The target is a DUF7352 domain-containing protein from Bacillota, and the sequence used here may represent just one domain of it. Its binding site combines several strands with the loops that join them. The binder is a nanobody of 126 residues, numbered straight along the chain rather than by an antibody scheme.

Target sequence: MRTIYKYPLETADTQIIEVPGIFGFGNSFNKQFLCIDVQYGAPCLWCVVDTDSKQKRKIKLRIVGTGNPMPEFLGNEDYLGSYQLLEGQFVGHIFVEDIIEE

Starting nanobody: QVQLQESGGGLVQAGGSLRLSCAASGNISKAVSTGWYRQAPGKERELVASILSIGFEYYADSVKGRFTISRDNAKNTVYLQMNSLKPEDTAVYYCAALLIISTGGGPGEGEPYRYWGQGTQVTVSS

Co-folded model of the target and the binder:
């Protein structure tokens, strides 16, 4: 079944989420990552998933704070969105760092 | 699941120092945030200091430069060093930790949940 999962996120530099099935409709792979928002003080990522998929993909996420050095291996096209905590005093920018097959 | 216990409160003269400790019964090293709130009589609870898992520290303007938050992950403990205390710092101080807890064990099944301690009284005499 195609549905939408919520992934509450750690505020660590990196973390891995497991996404059941990752779909591209044509060349729309990144469009499975819908938005980033904050619920109850925690950043969350919403994704389109397929709950019938037997394959899960591990997505390594990287958070870069505003004003902090961006790793050279990250491209602007890897960007998923941003969130604000502490009434805007901390802004985290989320990138896909790696997609780990199997 | 996680229990938080504050200690280190008490009576102190203005200009003095106290160190508050918050011991956790579970792992708080990956908490979204861990911090200290305070509530004076007749006032709303306010955030005093917070530390994010990435290490970003926040301080309320009223305590900036006087208070320091720190974390010892090996001891599952968060500290608040309070220096140059003023009578207006008198309050019950609460430890809080915002964690992501599993609600069903599947991917995307976590929920944010904030745990609170019972509070410790800090009284600053003039």
């Amino acid at each position: 079944m195609r549905t939408i999962y919520k992934y509450p996120l750690e505020t660590a530099d990196t973390q891995i989420i497991e996404v059941p099935g990752i779909f591209g409709f044509g060349n729309s792979f990144n469009k499975q990552f819908l938005c980033i928002d904050v619920q109850y003080g925690a950043p969350c990522l919403w994704c389109v998933v397929d709950t019938d998929s037997k394959q899960k993909r591990k997505i390594k996420l990287r958070i870069v704070g505003t004003g902090n050095p961006m790793p050279e291996f990250l491209g602007n096209e890897d960007y998923l969105g941003s969130y604000q905590l502490l009434e805007g005093q901390f802004v985290g920018h989320i990138f896909v760092e790696d997609i780990i097959e199997e | 699941q996680v229990q938080l216990q504050e200690s280190g409160g008490g009576l102190v003269q203005a200009g003095g120092s106290l160190r508050l400790s918050c011991a956790a019964s579970g792992n708080i090293s990956k908490a979204v945030s861990t911090g200290w709130y305070r509530q004076a009589p007749g006032k709303e609870r306010e955030l005093v200091a917070s530390i994010l898992s990435i290490g970003f520290e926040y301080y309320a303007d009223s305590v900036k430069g006087r208070f320091t938050i720190s974390r010892d992950n090996a001891k599952n403990t968060v500290y608040l060093q309070m220096n140059s205390l003023k009578p207006e710092d008198t309050a019950v101080y609460y430890c809080a930790a915002l964690l992501i807890i599993s609600t069903g064990g599947g991917p995307g099944e976590g929920e944010p949940y904030r745990y609170w301690g019972q509070g410790t009284q800090v009284t600053v005499s003039s």

On the target, the site includes a strand carrying K6 and P8, the loop from L9 to D13, a turn around G41 and A42, and a largely hydrophobic patch formed by L85, L86 and F90. The starting nanobody places CDR1 against the loop and the turn, CDR2 against the loop and the patch, and CDR3 along the strand and the turn. Each round applies one or two swaps to the best design so far. All structures here are models, and every effect on binding is computed from them rather than measured.

## Round 1: position 33

S33->L, in CDR1, is predicted to strengthen binding. The serine has no steady contact with the target, whereas the leucine just reaches the target's L86. New backbone hydrogen bonds also appear elsewhere, from binder A31 to target T11, binder T103 to target E18, and binder G106 to target K6, while binder L52 loses its contact with target L86.

A nonpolar side chain suits the edge of a hydrophobic patch, but so light a touch may not explain the gain. The leucine may also help the neighboring loops settle against the target. The swap is carried forward.

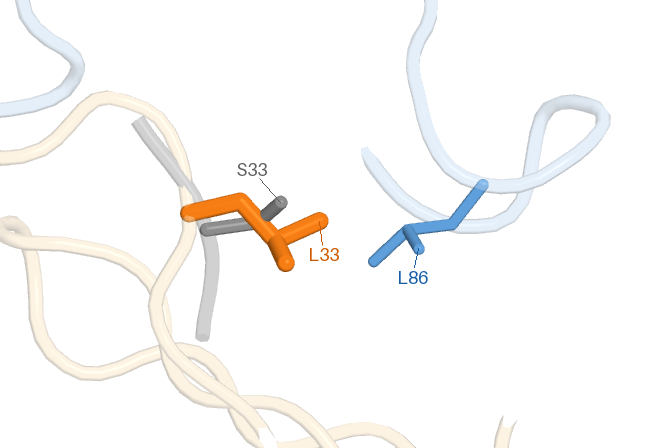
The S33->L swap beside target L86, with the old side chain in gray, the new one in orange and target residues in blue. In every panel, a dashed line is a polar contact in that particular model; only those that persist from model to model count as bonds in the text.

## Round 2: positions 30 and 54

With K30->R + I54->N, predicted affinity is higher. In CDR1, the arginine keeps the lysine's contact with target E10 and adds a salt bridge to it. In CDR2, the asparagine preserves the main-chain hydrogen bond with target T11, but rests against target A12 where the isoleucine lay against D13 and F90. The CDR3 backbone bonds gained in round 1 disappear.

Arginine's broad charged group pairs well with a carboxylate, and asparagine may be more comfortable than isoleucine near an acidic loop. Either could contribute, and both are kept.

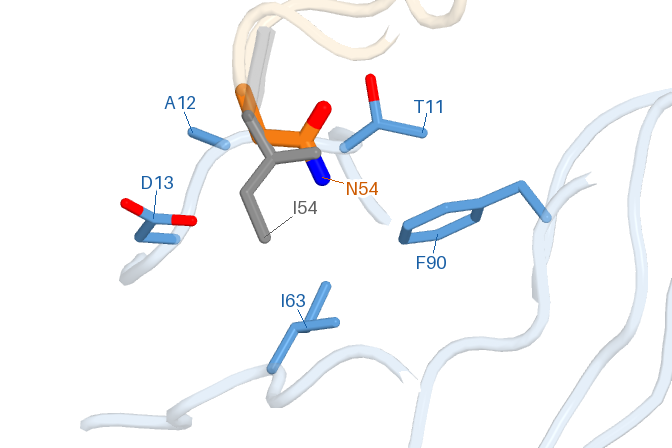
The I54->N swap with target T11, A12, D13 and F90.

## Round 3: position 110

G110->K, in CDR3, scores far below the best design so far. The glycine only grazes the target's K6 and P8, and the lysine variant cannot be placed on the target with confidence, so its contacts are unknown. Lysine adds bulk and positive charge near target K6 and restricts the backbone more than glycine does, but the model does not show whether any of this is responsible. The variant is dropped.

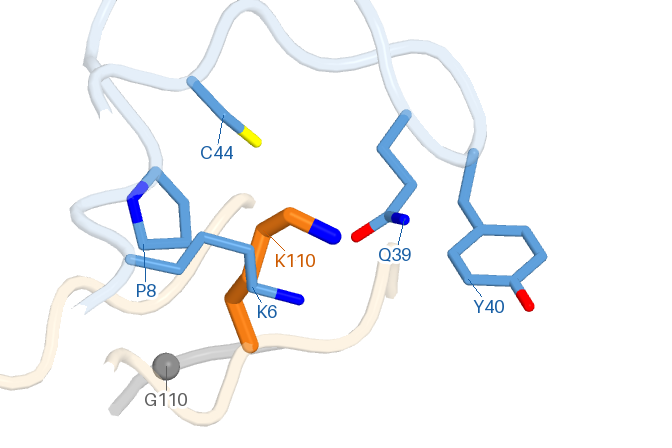
The G110->K variant laid onto the earlier design's pose, near target K6, P8, Q39 and Y40.

## Round 4: positions 110 and 114

The variant G110->K + R114->Y is expected to be a stronger binder than the best design so far. The lysine now lies against target P8, a fuller contact than the glycine makes. Farther along CDR3, the tyrosine brushes target Y40, whereas the arginine has no steady partner.

This variant differs from that of round 3 only at position 114, so the tyrosine is what makes the lysine-bearing loop acceptable. One possibility is that removing the arginine offsets the added positive charge, leaving the lysine's hydrocarbon stem free to settle on the proline ring. R114->Y is never tried alone, so the lysine's own worth remains uncertain. Both swaps are carried forward.

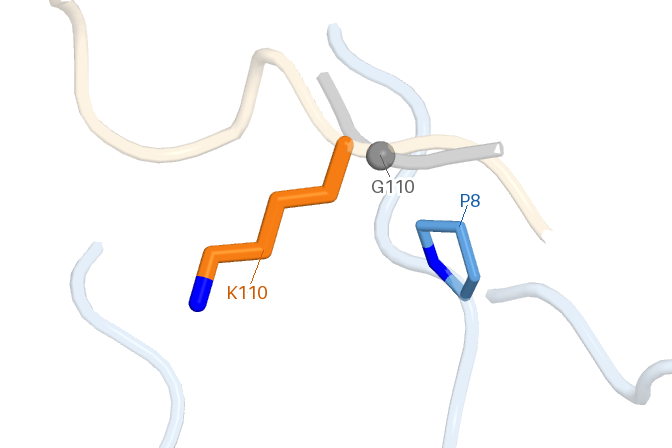
The G110->K swap beside target P8.

## Round 5: position 30

R30->G leaves predicted affinity about the same. The arginine lies against target E10 and forms a salt bridge with it, while the glycine retains only a faint contact. The ion pair therefore seems to add little, as is common when charged groups are well solvated by water. This also cautions against crediting the gain in round 2 to that bridge. R30 stays.

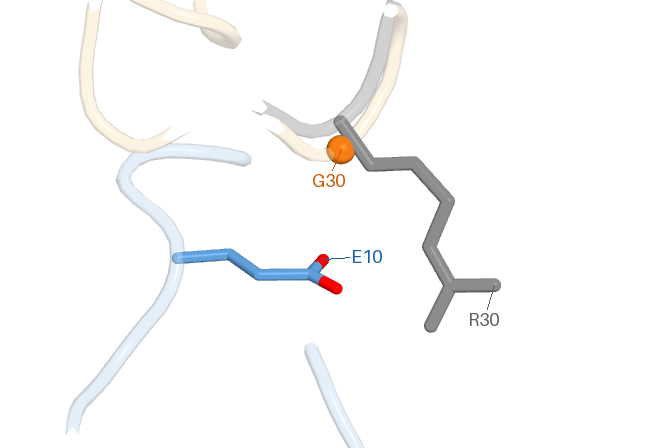
The R30->G swap beside target E10.

## Round 6: positions 98 and 107

L98->I + P107->S is predicted to weaken binding sharply. Beforehand, binder L98 sits against target G41 and A42, and binder P107 skims target Y5, E18, P20 and K56. Afterward, the model finds no reliable binding arrangement.

Isoleucine branches closer to the backbone than leucine and may fit the turn poorly, while serine removes the proline's restraint on CDR3. The two effects cannot be separated here, and neither swap is kept.

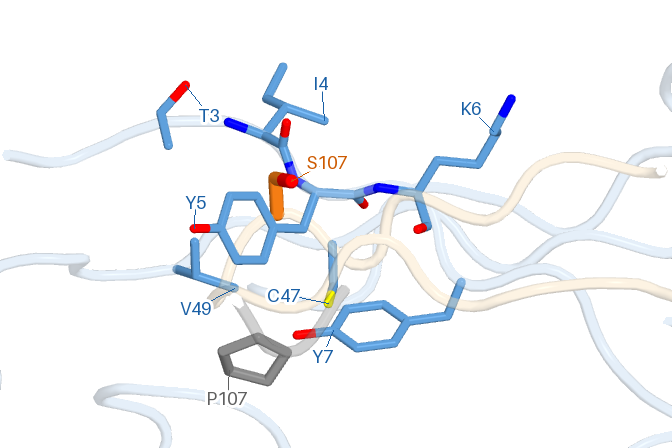
The P107->S swap laid onto the earlier design's pose, near target Y5, K6 and Y7.

## Round 7: position 109

E109->S scores level with the best design so far. Neither the glutamate nor the serine holds a steady contact with the target, although nearby binder P107 gains one with target Y7. This CDR3 side chain probably faces solvent, where either polar residue serves. The design keeps E109.

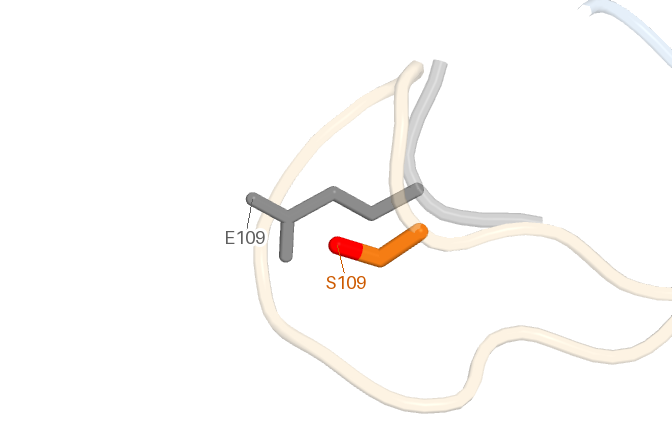
The E109->S swap, with no target residue close enough to be drawn.

## Round 8: positions 52 and 58

For L52->Y + Y58->R, predicted affinity is far lower. Binder L52 nestles among target T11, L85, L86 and F90, and binder Y58 covers target L86 and Q89. With both replaced, the position of the nanobody becomes uncertain.

Tyrosine may be too large for the leucine's niche, and arginine puts a charge where an aromatic ring covers a nonpolar side chain. Either could disturb the hold of CDR2 on the hydrophobic patch. Both swaps are discarded.

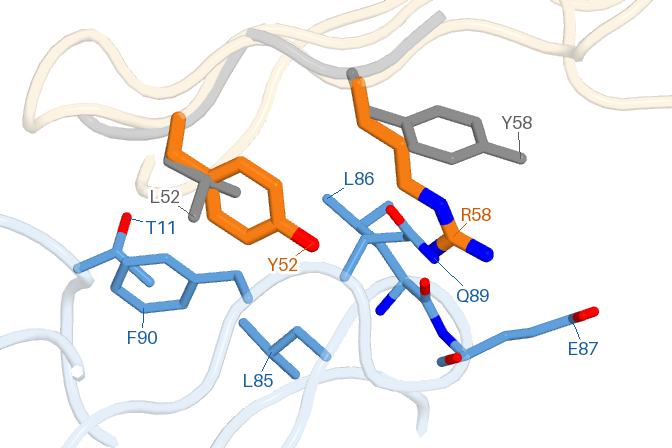
The L52->Y + Y58->R variant laid onto the earlier design's pose, with target T11, L85, L86, Q89 and F90.

## Round 9: position 31

A31->G, in CDR1, is expected to give a stronger binder. The alanine makes only glancing contact with target T11, but the glycine hydrogen-bonds to that residue through its backbone, including a main-chain to main-chain bond. Next door, binder V32 gains contact with target P43.

Glycine can adopt backbone angles that are strained for other residues. Losing the methyl group probably lets CDR1 turn its peptide groups toward the target loop and seat the valine more fully. The swap is carried forward.

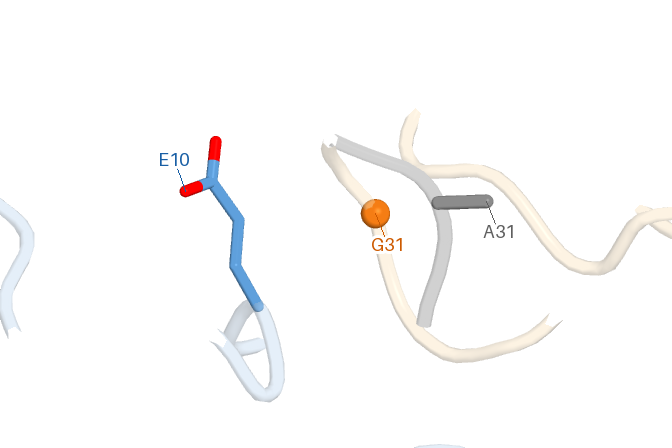
The A31->G swap near target E10.

## Round 10: position 32

V32->A scores below the best design so far. The alanine keeps the backbone hydrogen bond to target T11 and the contact with target A42, but no longer reaches target P43. Because the backbone bond survives, the cost most likely comes from lost nonpolar contact with the turn, which valine's two methyl groups fill better. V32 is retained.

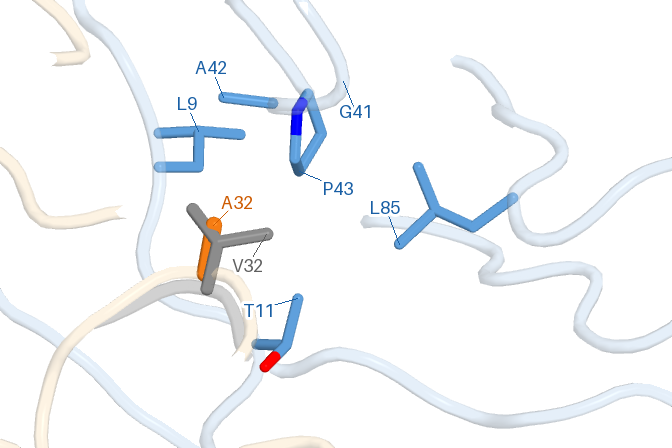
The V32->A swap among target L9, T11, A42 and P43.

## Round 11: positions 33 and 111

L33->E + E111->P is expected to make a much weaker binder. Position 33 loses its light touch on target L86, position 111 loses its salt bridge with target K6, and neither new residue finds a steady partner. The nanobody also shifts on the target. Binder R30 loses a hydrogen bond to the backbone of target T14, G31 loses one of its bonds to target T11, and V32 leaves target P43.

A carboxylate is poorly suited to the rim of a hydrophobic patch, and proline both removes a charge and constrains CDR3. The loss cannot be assigned to one of them, and neither is kept.

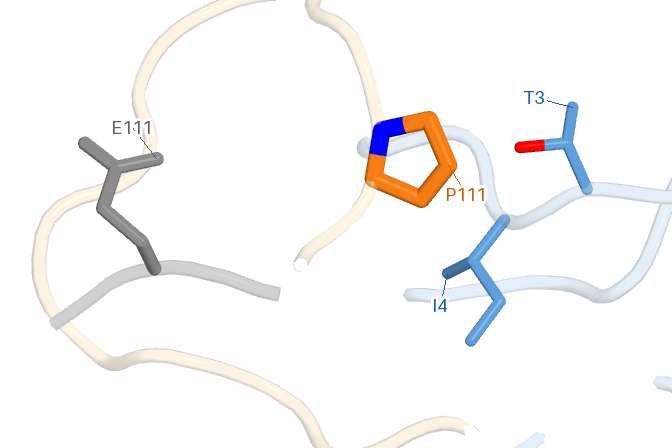
The E111->P swap near target T3 and I4, with the old binder laid onto the new pose.

## Round 12: positions 32 and 53

V32->N + S53->R scores far below the best design so far. The asparagine gives up the valine's contacts with target A42 and P43, instead lying against target E10 and T11 and hydrogen-bonding to the backbone of L9 and T11. The arginine retains the serine's contacts with target T11 and A12 and adds a salt bridge to E10. Meanwhile, binder R30 loses its close fit against target E10 and its bond to T14, and binder G31 loses its main-chain pairing with target T11.

The new polar contacts seem to displace existing ones while leaving the nonpolar turn less well covered. Additional hydrogen bonds need not pay for such a rearrangement, since their partners must first shed water. The pair is dropped.

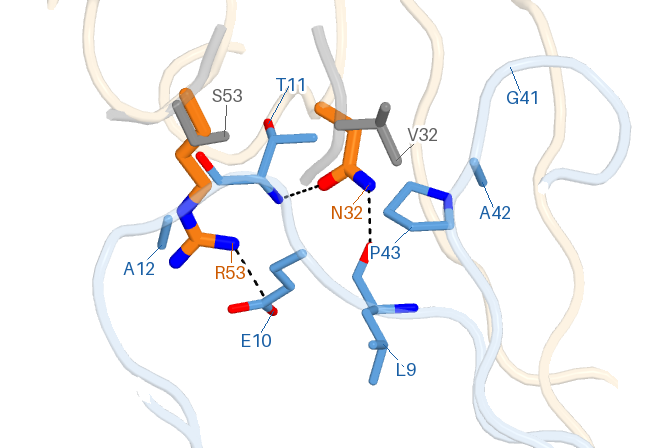
The V32->N + S53->R swaps with the target's L9 to A12 loop and G41 to P43 turn.

## Round 13: positions 52 and 54

Predicted affinity is much lower with L52->H + N54->Q. In the best design so far, L52 contacts target T11, L85 and F90, while N54 pairs with the backbone of target T11 and touches A12. The variant yields no dependable model of the complex. Histidine brings a polar ring to a mostly nonpolar spot, and glutamine's extra length may crowd the target loop, though neither explanation is tested separately. Both original residues stay.

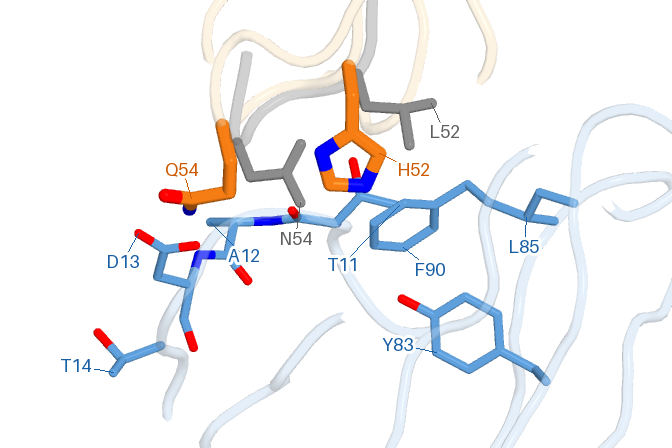
The L52->H + N54->Q variant laid onto the earlier design's pose, with target T11, A12, D13, L85 and F90.

## Round 14: position 52

L52->S is predicted to weaken binding greatly. The leucine spans the space between target T11 and the hydrophobic L85 and F90, and with serine there the nanobody can no longer be placed reliably. As a single swap, this shows that position 52 matters in its own right. A small hydroxyl-bearing side chain presumably leaves that space unfilled. L52 is retained.

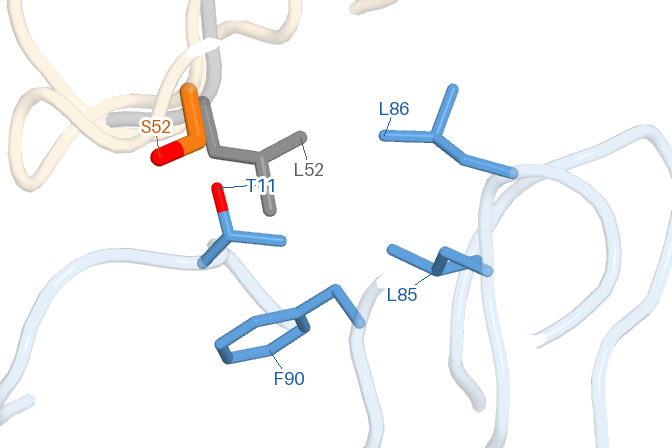
The L52->S variant laid onto the earlier design's pose, with target T11, L85, L86 and F90.

## Round 15: positions 31 and 52

The variant G31->L + L52->F is expected to be a far weaker binder. It replaces the glycine that hydrogen-bonds to target T11 and the leucine that meets target T11, L85 and F90, and no trustworthy bound arrangement emerges.

Leucine at 31 may prevent the backbone shape that glycine allows, consistent with round 9. Phenylalanine keeps position 52 hydrophobic but is larger and flatter. Every replacement at 52 has now fared badly, which suggests a need for leucine's shape, although all the ring-bearing ones come with a second swap. Neither change is kept.

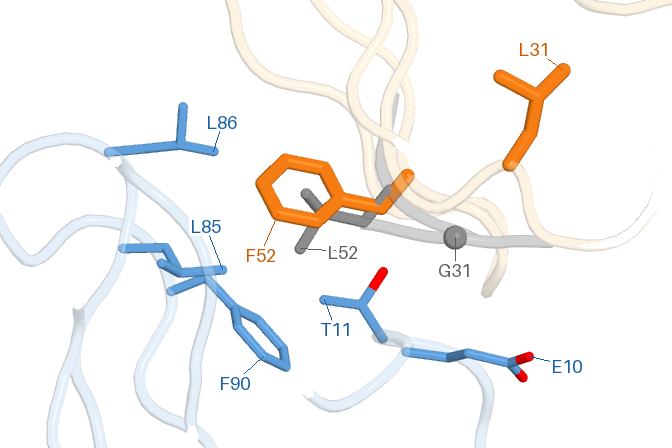
The G31->L + L52->F variant laid onto the earlier design's pose, with target E10, T11, L85, L86 and F90.

## Round 16: position 98

With L98->G, the design scores far below the best design so far. The leucine covers target G41 and A42, while the glycine only comes near target Y40. Binder V32 also loses target P43 and binder R30 its bond to target T14, and a new hydrogen bond from binder N54 to the backbone of target T11 does not compensate.

The target's glycine and alanine offer little side-chain bulk, so the binder probably has to supply it. Together with round 6, this suggests that both the volume and the shape of leucine may matter here. L98 stays.

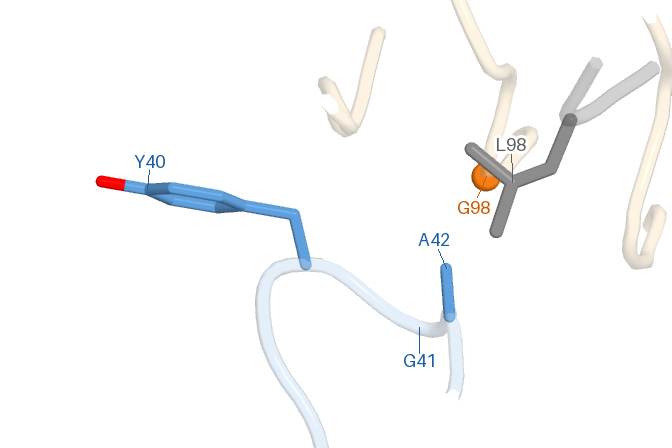
The L98->G swap beside target Y40, G41 and A42.

## Round 17: position 111

E111->D makes predicted affinity far lower. The aspartate still forms the salt bridge with target K6, and the changes appear elsewhere. Binder R30 loses its bond to target T14, G31 one of its bonds to target T11, and L52 its contact with target L85, while binder N54 and P107 gain contacts with target T11 and Y5, respectively.

Aspartate is one methylene shorter than glutamate, so keeping the bridge may pull the nanobody slightly out of register. The contacts do not fully explain so large a loss, but charge alone is evidently not enough. E111 is retained.

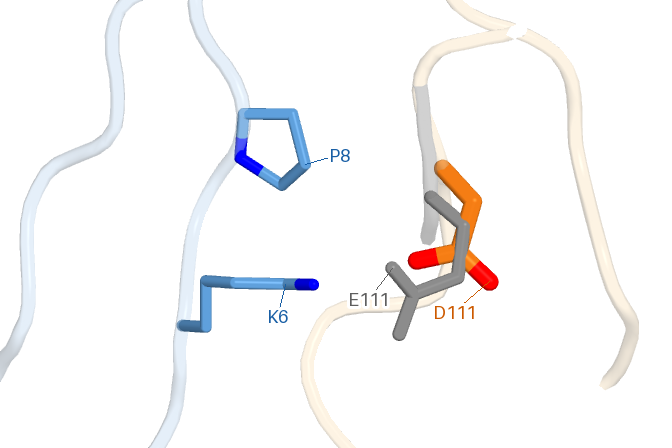
The E111->D swap with target K6 and P8.

## Round 18: position 30

R30->G, now in a design carrying G31, scores about the same as the best design so far. The arginine's contact and salt bridge with target E10 vanish, as does its hydrogen bond to the backbone of target T14, and the glycine has no steady partner. Binder G31 loses one bond to target T11, while binder N54 gains one. As in round 5, a well-connected side chain appears dispensable, perhaps because water replaces its interactions at little cost. The swap is not adopted.

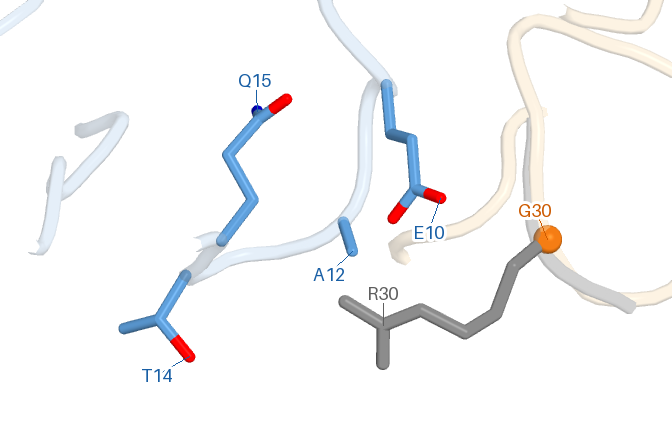
The R30->G swap near target E10, A12, T14 and Q15.

## What the target asks of a binder

The best design overall is the one from round 9, carrying K30->R + A31->G + S33->L + I54->N + G110->K + R114->Y. It scores far above the starting nanobody, and its interface is modeled with confidence.

Final nanobody: QVQLQESGGGLVQAGGSLRLSCAASGNISRGVLTGWYRQAPGKERELVASILSNGFEYYADSVKGRFTISRDNAKNTVYLQMNSLKPEDTAVYYCAALLIISTGGGPGEKEPYYYWGQGTQVTVSS

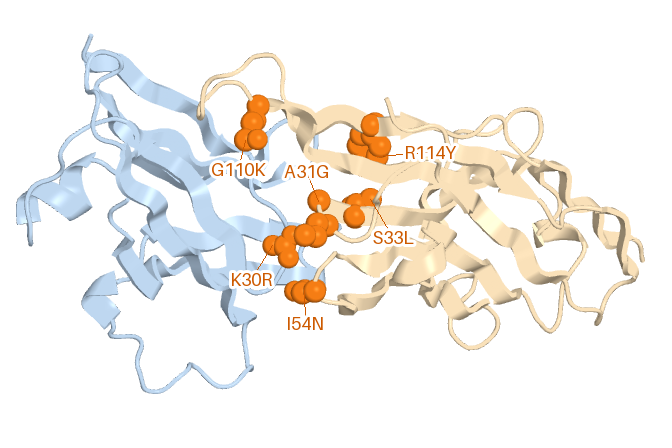
The final complex, with the target in pale blue, the binder in pale orange and the side chains that differ from the start as orange spheres.

The predictions favor a binder that holds target T11 through backbone hydrogen bonds from positions 31, 32, 53 and 54, with glycine at 31. On either side of this anchor, they favor well-fitted aliphatic side chains: binder L52 against target L85 and F90, and binder V32 and L98 over the target's G41 to P43 turn. Leucine is preferred to serine at binder position 33, near target L86. Binder F56 and Y58 cover target L86 and Q89, and I100 and P112 flank target P8, though none of these is tested alone.

Among charged residues, the models favor the full reach of glutamate at binder position 111, opposite target K6, and accept K110 only in the company of Y114. Binder positions 30 and 109 appear tolerant, and a salt bridge to target E10 brings no clear predicted benefit. The predictions argue against shrinking the nonpolar side chains at 32, 52 and 98, against shortening the acid at 111 and, less certainly, against adding rings at 52 or bulky and polar groups that disturb the backbone pairing with target T11.